Scientist: The target is the pyrroloquinoline quinone biosynthesis protein PqqD from Bacillus.

Target sequence: MKEETIMLLKKNSNTVTSIANEEETIVLHISEGEYYGLEGAHKEIWDNFNQNLFKKKSIVEEFLSKFDNSKEEIQKLVDESVMDLINYKLIMVVDKYE

Starting minibinder: MKKLVAAFNKMWNRFEAESGRMSEETRDRALAVLGLAKKAMEVIEEYSDNNGSVSFDELKARLVEYNAEHSDFEVDIDALVDVMLQ

Colleague: Every structure and outcome here is computed rather than measured.

Scientist: What does R29A do in the binder?

Colleague: Predicted binding is much stronger. Arg29, in helix 2, lies against the target's Ile19 and Ala20 and hydrogen-bonds to their backbone. Ala29 still touches Ala20, and its own backbone bonds to target Ser18, while binder Thr26 and Ala30 reach target Ile26. The small side chain probably lets the helix settle closer. This becomes the template, the design carried forward.

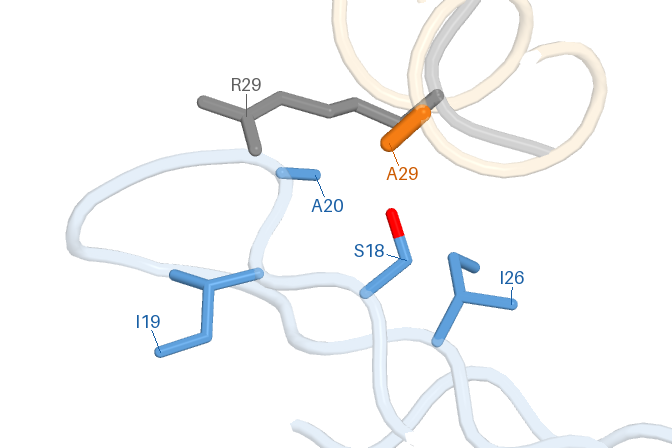
R29A near target Ser18, Ile19, Ala20 and Ile26, with the old side chain gray, the new one orange and the target blue. The close-ups each come from a single predicted structure, whose polar contacts are dashed; the description keeps to bonds found in a majority of the models.

Scientist: And A29F at the same position?

Colleague: It is predicted to destabilize the complex greatly. No reliable binding arrangement emerges, so there are no new contacts to read. Like arginine, phenylalanine may be too bulky beside target Ser18 and Ala20.

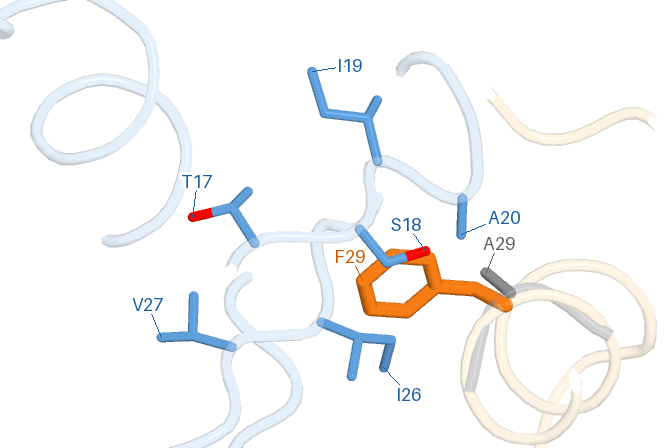
A29F laid onto the template's pose, near target Thr17 to Ala20, Ile26 and Val27.

Scientist: How does L4S+R14K+E18S+V33A fare?

Colleague: Predicted binding is much weaker. In helix 1, Lys14 and Ser18 preserve the bonds to target Glu34 and Tyr35, but Ser4 loses a marginal contact. In helix 2, Ala33 keeps target Leu28 while losing Val16 and Ser18. Binder Met11 and Phe15 also lose interactions with Tyr35. No single replacement can be blamed.

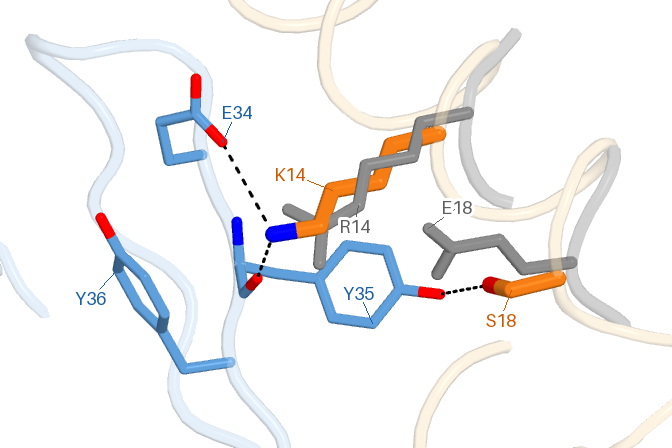
R14K and E18S beside target Glu34, Tyr35 and Tyr36.

Scientist: What about L80I in helix 4?

Colleague: That weakens predicted binding. Both leucine and isoleucine rest on target Val16, so the contacts don't explain the difference.

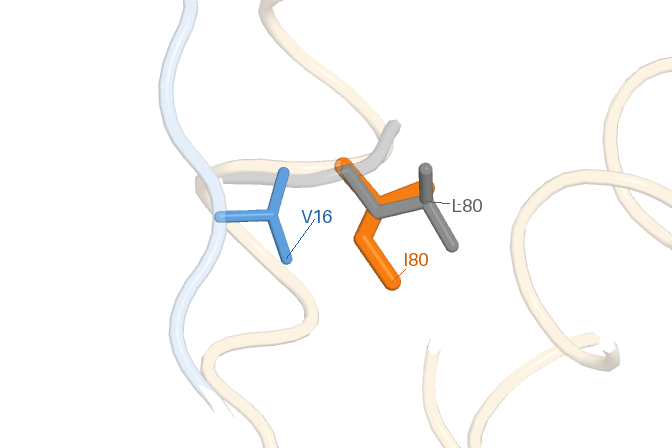
L80I beside target Val16.

Scientist: What comes of E25D+A29E+E74D+V75M?

Colleague: The combination is predicted to destabilize the complex. Glu29 forms hydrogen bonds to target Ser18, Asn21 and Ile26, and loop residues Asp74 and Met75 add packing. However, Asp25 loses its bond to Asn21, and binder Thr26 and Val33 lose packing. Crowding at position 29 is plausible, though this trial doesn't isolate it.

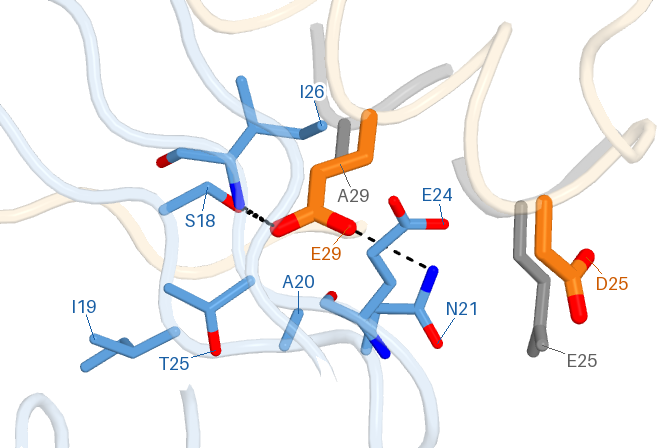
A29E and E25D near target Ser18 to Asn21 and Glu24 to Ile26.

Scientist: How does D82S compare with the template?

Colleague: Predicted binding is essentially unchanged. Neither side chain at this helix 4 position makes a lasting contact with the target. The template keeps Asp82.

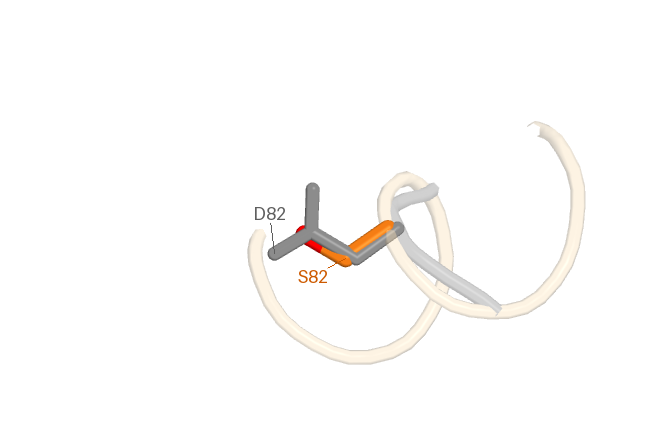
D82S, with no target residue close enough to draw.

Scientist: And T26H, in helix 2?

Colleague: Predicted binding is weaker. Histidine sits against target Glu24 and Ile26 as threonine does, but lacks threonine's hydrogen bond to Glu24, which may account for the cost. Binder Gln86 also loses its bond to target Asn14.

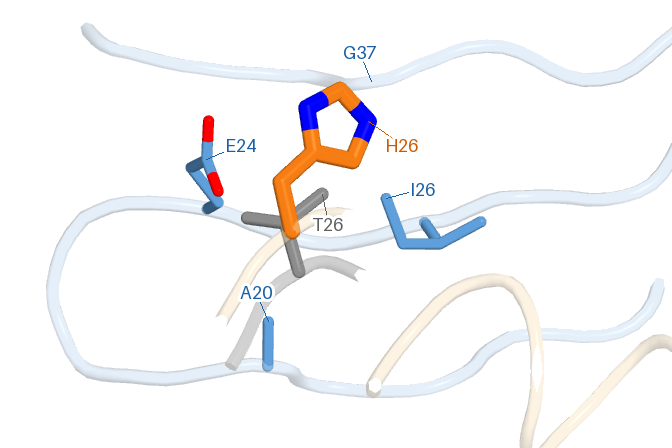
T26H among target Ala20, Glu24, Ile26 and Gly37.

Scientist: What happens with F73A?

Colleague: It is predicted to stabilize the complex. The loop's Phe73 rests on target Ala20, whereas Ala73 only grazes Ser18. In exchange, binder Glu74 gains packing against target Ile19, and Glu25 against Asn21. Removing the ring may let these residues fit the target strand more closely. Ala73 joins Ala29 in the template.

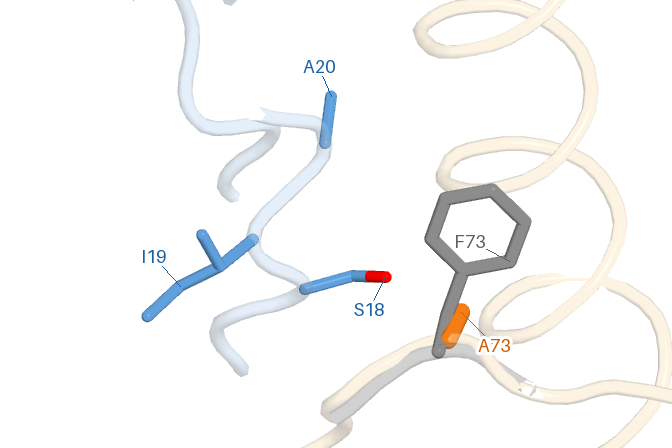
F73A beside target Ser18, Ile19 and Ala20.

Scientist: What is the result of R14G+E25S+T26S+V75G?

Colleague: Much weaker predicted binding. Gly14 gives up arginine's salt bridge to target Glu34 and its bond to the Tyr35 backbone. Both serines keep their hydrogen bonds but lose packing, and Gly75 leaves target Ser18. Binder Phe15, Glu18 and Ala29 lose hydrogen bonds too. Glycine can also loosen a helix, but these effects can't be separated.

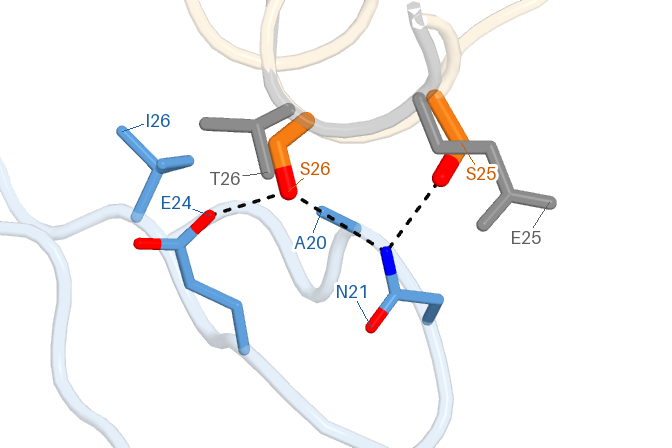
T26S and E25S near target Ala20, Asn21, Glu24 and Ile26.

Scientist: What does E18A do alone?

Colleague: It is predicted to destabilize the complex severely. Binder Glu18 hydrogen-bonds to target Tyr35, which alanine's methyl group cannot do. Met11's packing and Phe15's backbone bond to that tyrosine also disappear, suggesting that Glu18 helps hold a whole network around it.

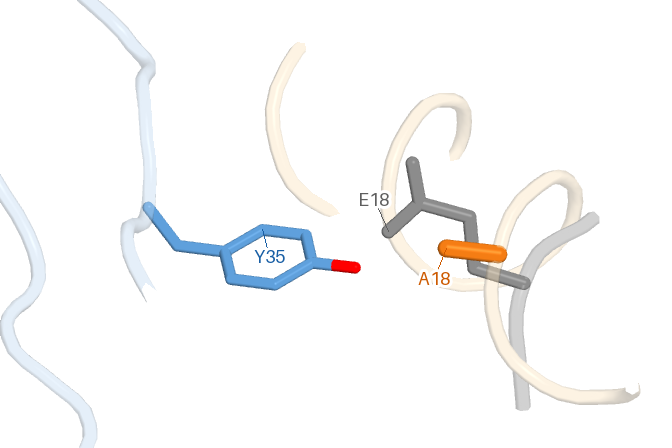
E18A beside target Tyr35.

Scientist: And M11F, also in helix 1?

Colleague: Predicted binding is far weaker. Phenylalanine touches the same target residues as methionine, Leu28, Gly33, Glu34 and Tyr35, but binder Phe15 loses its backbone bond to Tyr35. A rigid ring may fit here less well than a flexible chain.

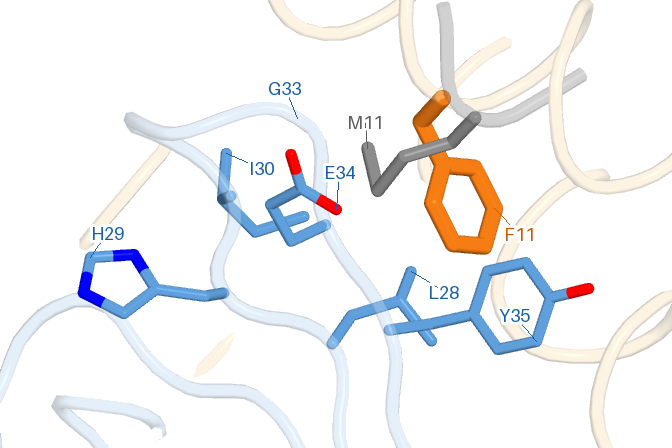
M11F among target Leu28 to Ile30 and Gly33 to Tyr35.

Scientist: How about L4T+A7S+R14F+V75Q?

Colleague: This set is predicted to destabilize the complex greatly, and the binder cannot be placed reliably. In the template, Leu4 and Ala7 only brush the target, Val75 rests on target Ser18, and Arg14 pairs with target Glu34. Phenylalanine cannot make that salt bridge, which is one possible cause among several.

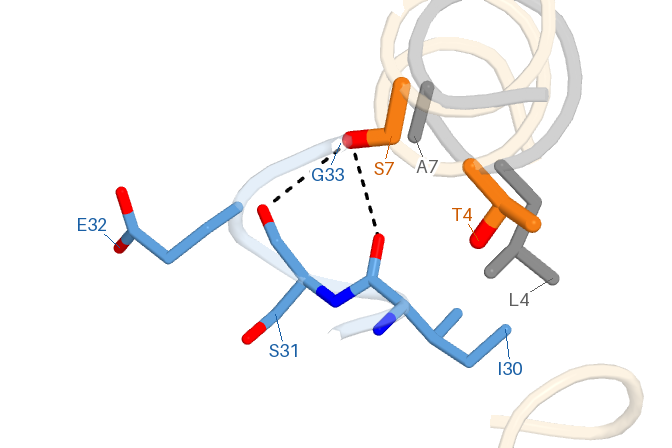
A7S and L4T near target Ile30, Ser31, Glu32 and Gly33.

Scientist: What does the loop replacement D76Q give?

Colleague: Weaker predicted binding. Gln76 keeps aspartate's backbone pairing with target Thr17 and adds hydrogen bonding and packing there. The contacts leave the loss unexplained, and show that extra interactions need not help.

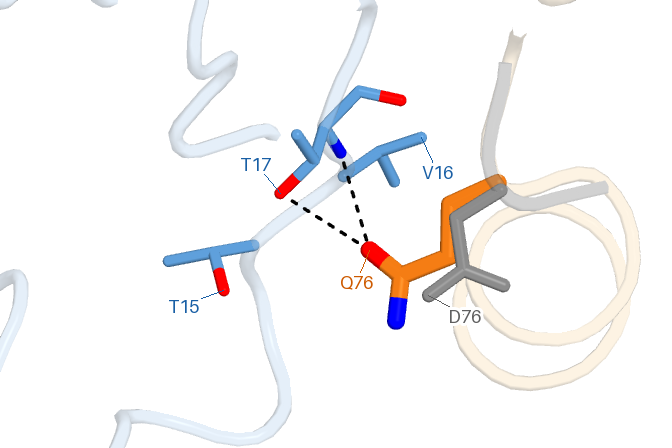
D76Q beside target Thr15, Val16 and Thr17.

Scientist: And K10R+M11H+R14L+V83T?

Colleague: Predicted binding is much weaker, with no dependable structure for the complex. These replacements alter both salt bridges to target Glu34, the methionine against Leu28 and the valine against Asn14 and Ile30. Their individual shares are unknown.

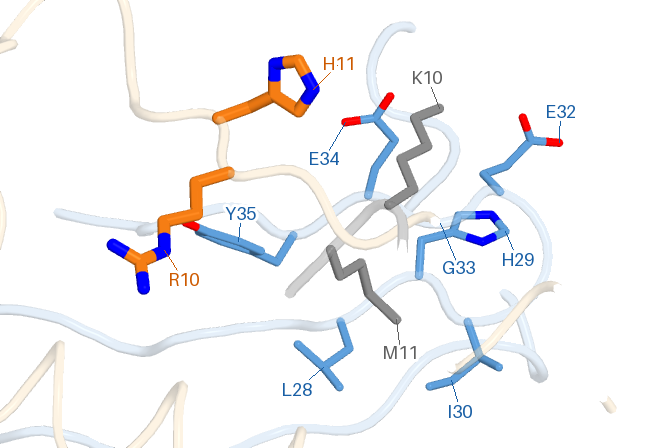
M11H and K10R laid onto the template's pose, near target Leu28 to Ile30 and Glu32 to Tyr35.

Scientist: How does T26S do by itself?

Colleague: Predicted binding stays about level. Serine keeps the hydrogen bond to target Glu24 while losing the packing against Glu24 and Ile26, and binder Met22 leaves Tyr35. Histidine keeps the packing and loses the bond, so the hydroxyl seems to be what matters here. Thr26 stays in the template.

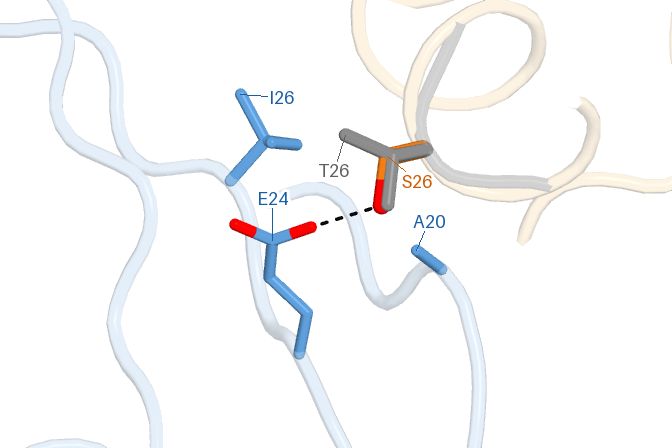
T26S near target Ala20, Glu24 and Ile26.

Scientist: What about F15W?

Colleague: It is predicted to destabilize the complex. Tryptophan retains phenylalanine's backbone bond and packing with target Tyr35, but binder Leu34 loses touch with target Leu28. The larger ring on helix 1 may nudge helix 2.

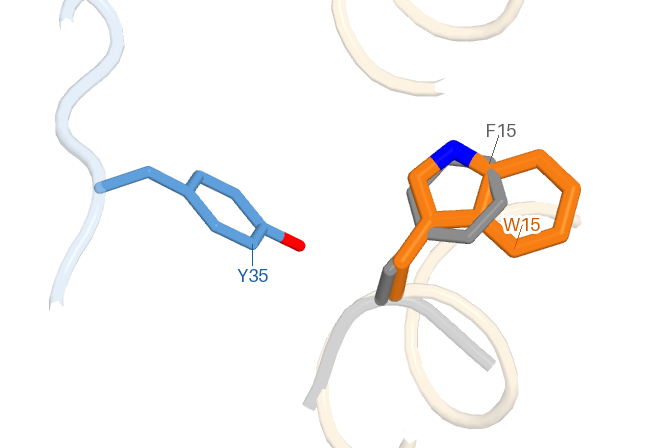
F15W beside target Tyr35.

Scientist: How does E18L+E25K+A29G+A30T turn out?

Colleague: Predicted binding is far weaker. Leu18 loses the hydrogen bond to target Tyr35, and Lys25 the one to Asn21. Gly29 keeps its backbone bond but leaves target Ala20, while Thr30 shifts from Ile26 to Tyr35. Given E18A, position 18 is a likely contributor.

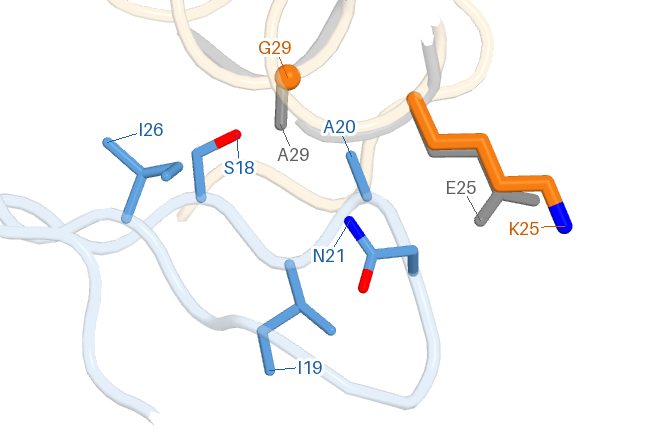
A29G and E25K near target Ser18 to Asn21 and Ile26.

Scientist: And E25D+A30I+A37M+V83I?

Colleague: Predicted binding is stronger. Asp25 keeps the bond to target Asn21 and adds contact with Ala20. Binder Ile30 spans target Ile26 and Tyr35, where alanine reaches only Ile26. Met37 newly meets the target's own Ile30, and Ile83 adds Thr15 to valine's contacts. Binder Phe15, Thr26 and Val33 each lose some packing. Broader hydrophobic coverage may explain the gain, but the credit belongs to the set, and all four enter the template.

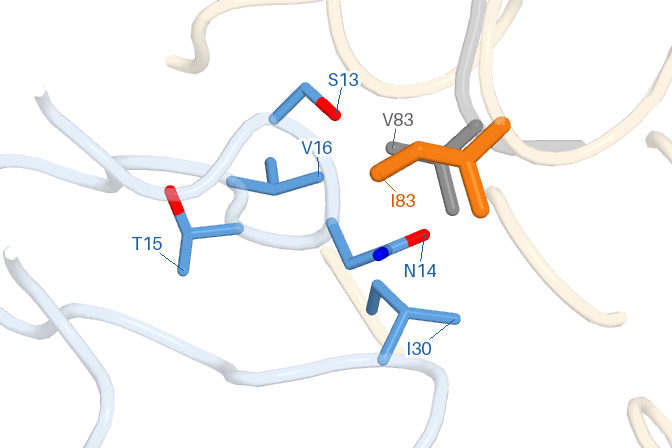
V83I near target Ser13 to Val16 and Ile30.

Scientist: What does M11H do on that template?

Colleague: It weakens predicted binding. Histidine gains hydrogen bonds to the backbone of target His29 and Ile30 but loses methionine's contact with Tyr35. Binder Lys10's salt bridge to Glu34 and Phe15's bond to Tyr35 go as well. As with phenylalanine, a ring here appears to disturb how helix 1 sits.

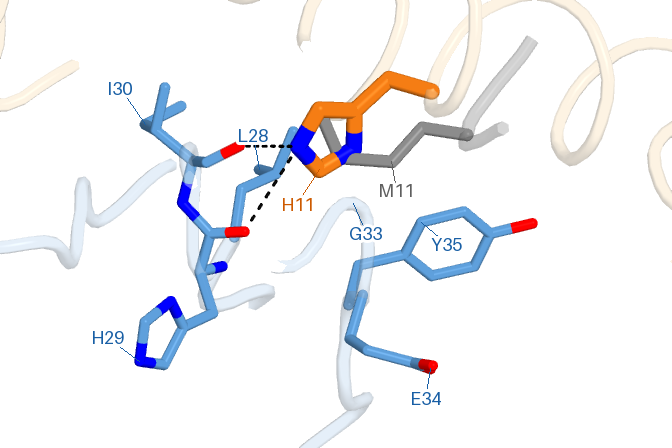
M11H among target Leu28 to Ile30 and Gly33 to Tyr35.

Scientist: Which design ranks highest overall?

Colleague: The one carrying E25D+R29A+A30I+A37M+F73A+V83I. Its predicted binding is much stronger than the starting design's, and its interface is modelled with confidence.

Its sequence: MKKLVAAFNKMWNRFEAESGRMSEDTRDAILAVLGLMKKAMEVIEEYSDNNGSVSFDELKARLVEYNAEHSDAEVDIDALVDIMLQ

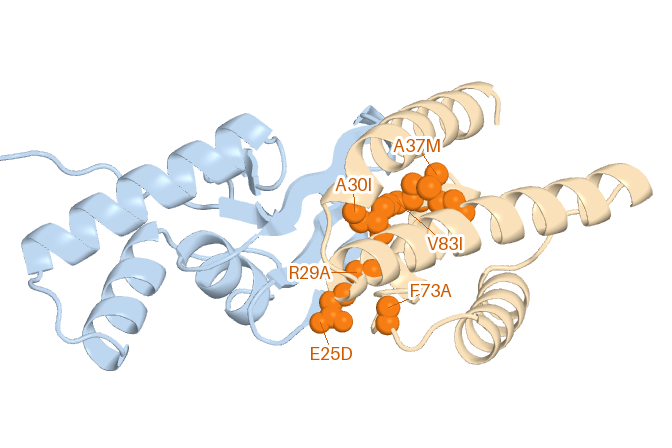
The whole final complex, with the target pale blue, the binder pale orange and side chains that differ from the start as orange spheres.

Scientist: So what does this target want from a binder?

Colleague: The predictions favor a helix 1 built around target Glu34 and Tyr35. Positively charged Lys10 and Arg14 pair with the glutamate, while Glu18 and the Phe15 backbone hydrogen-bond to the tyrosine, with flexible Met11 alongside.

On helix 2, they favor a small alanine at 29, facing target Ser18 and Ala20, and a hydroxyl at 26 for target Glu24. Hydrophobic Ile30, Met37 and Ile83 are favored as a group with Asp25. In the loop, the backbones of positions 74 and 76 pair with target Ile19 and Thr17, and alanine is preferred to phenylalanine at 73.

They argue against bulk at 29, rings at 11 and losing the hydrogen bond at 18 or 26. Even F15W, D76Q and L80I, which keep their own target contacts, weaken predicted binding.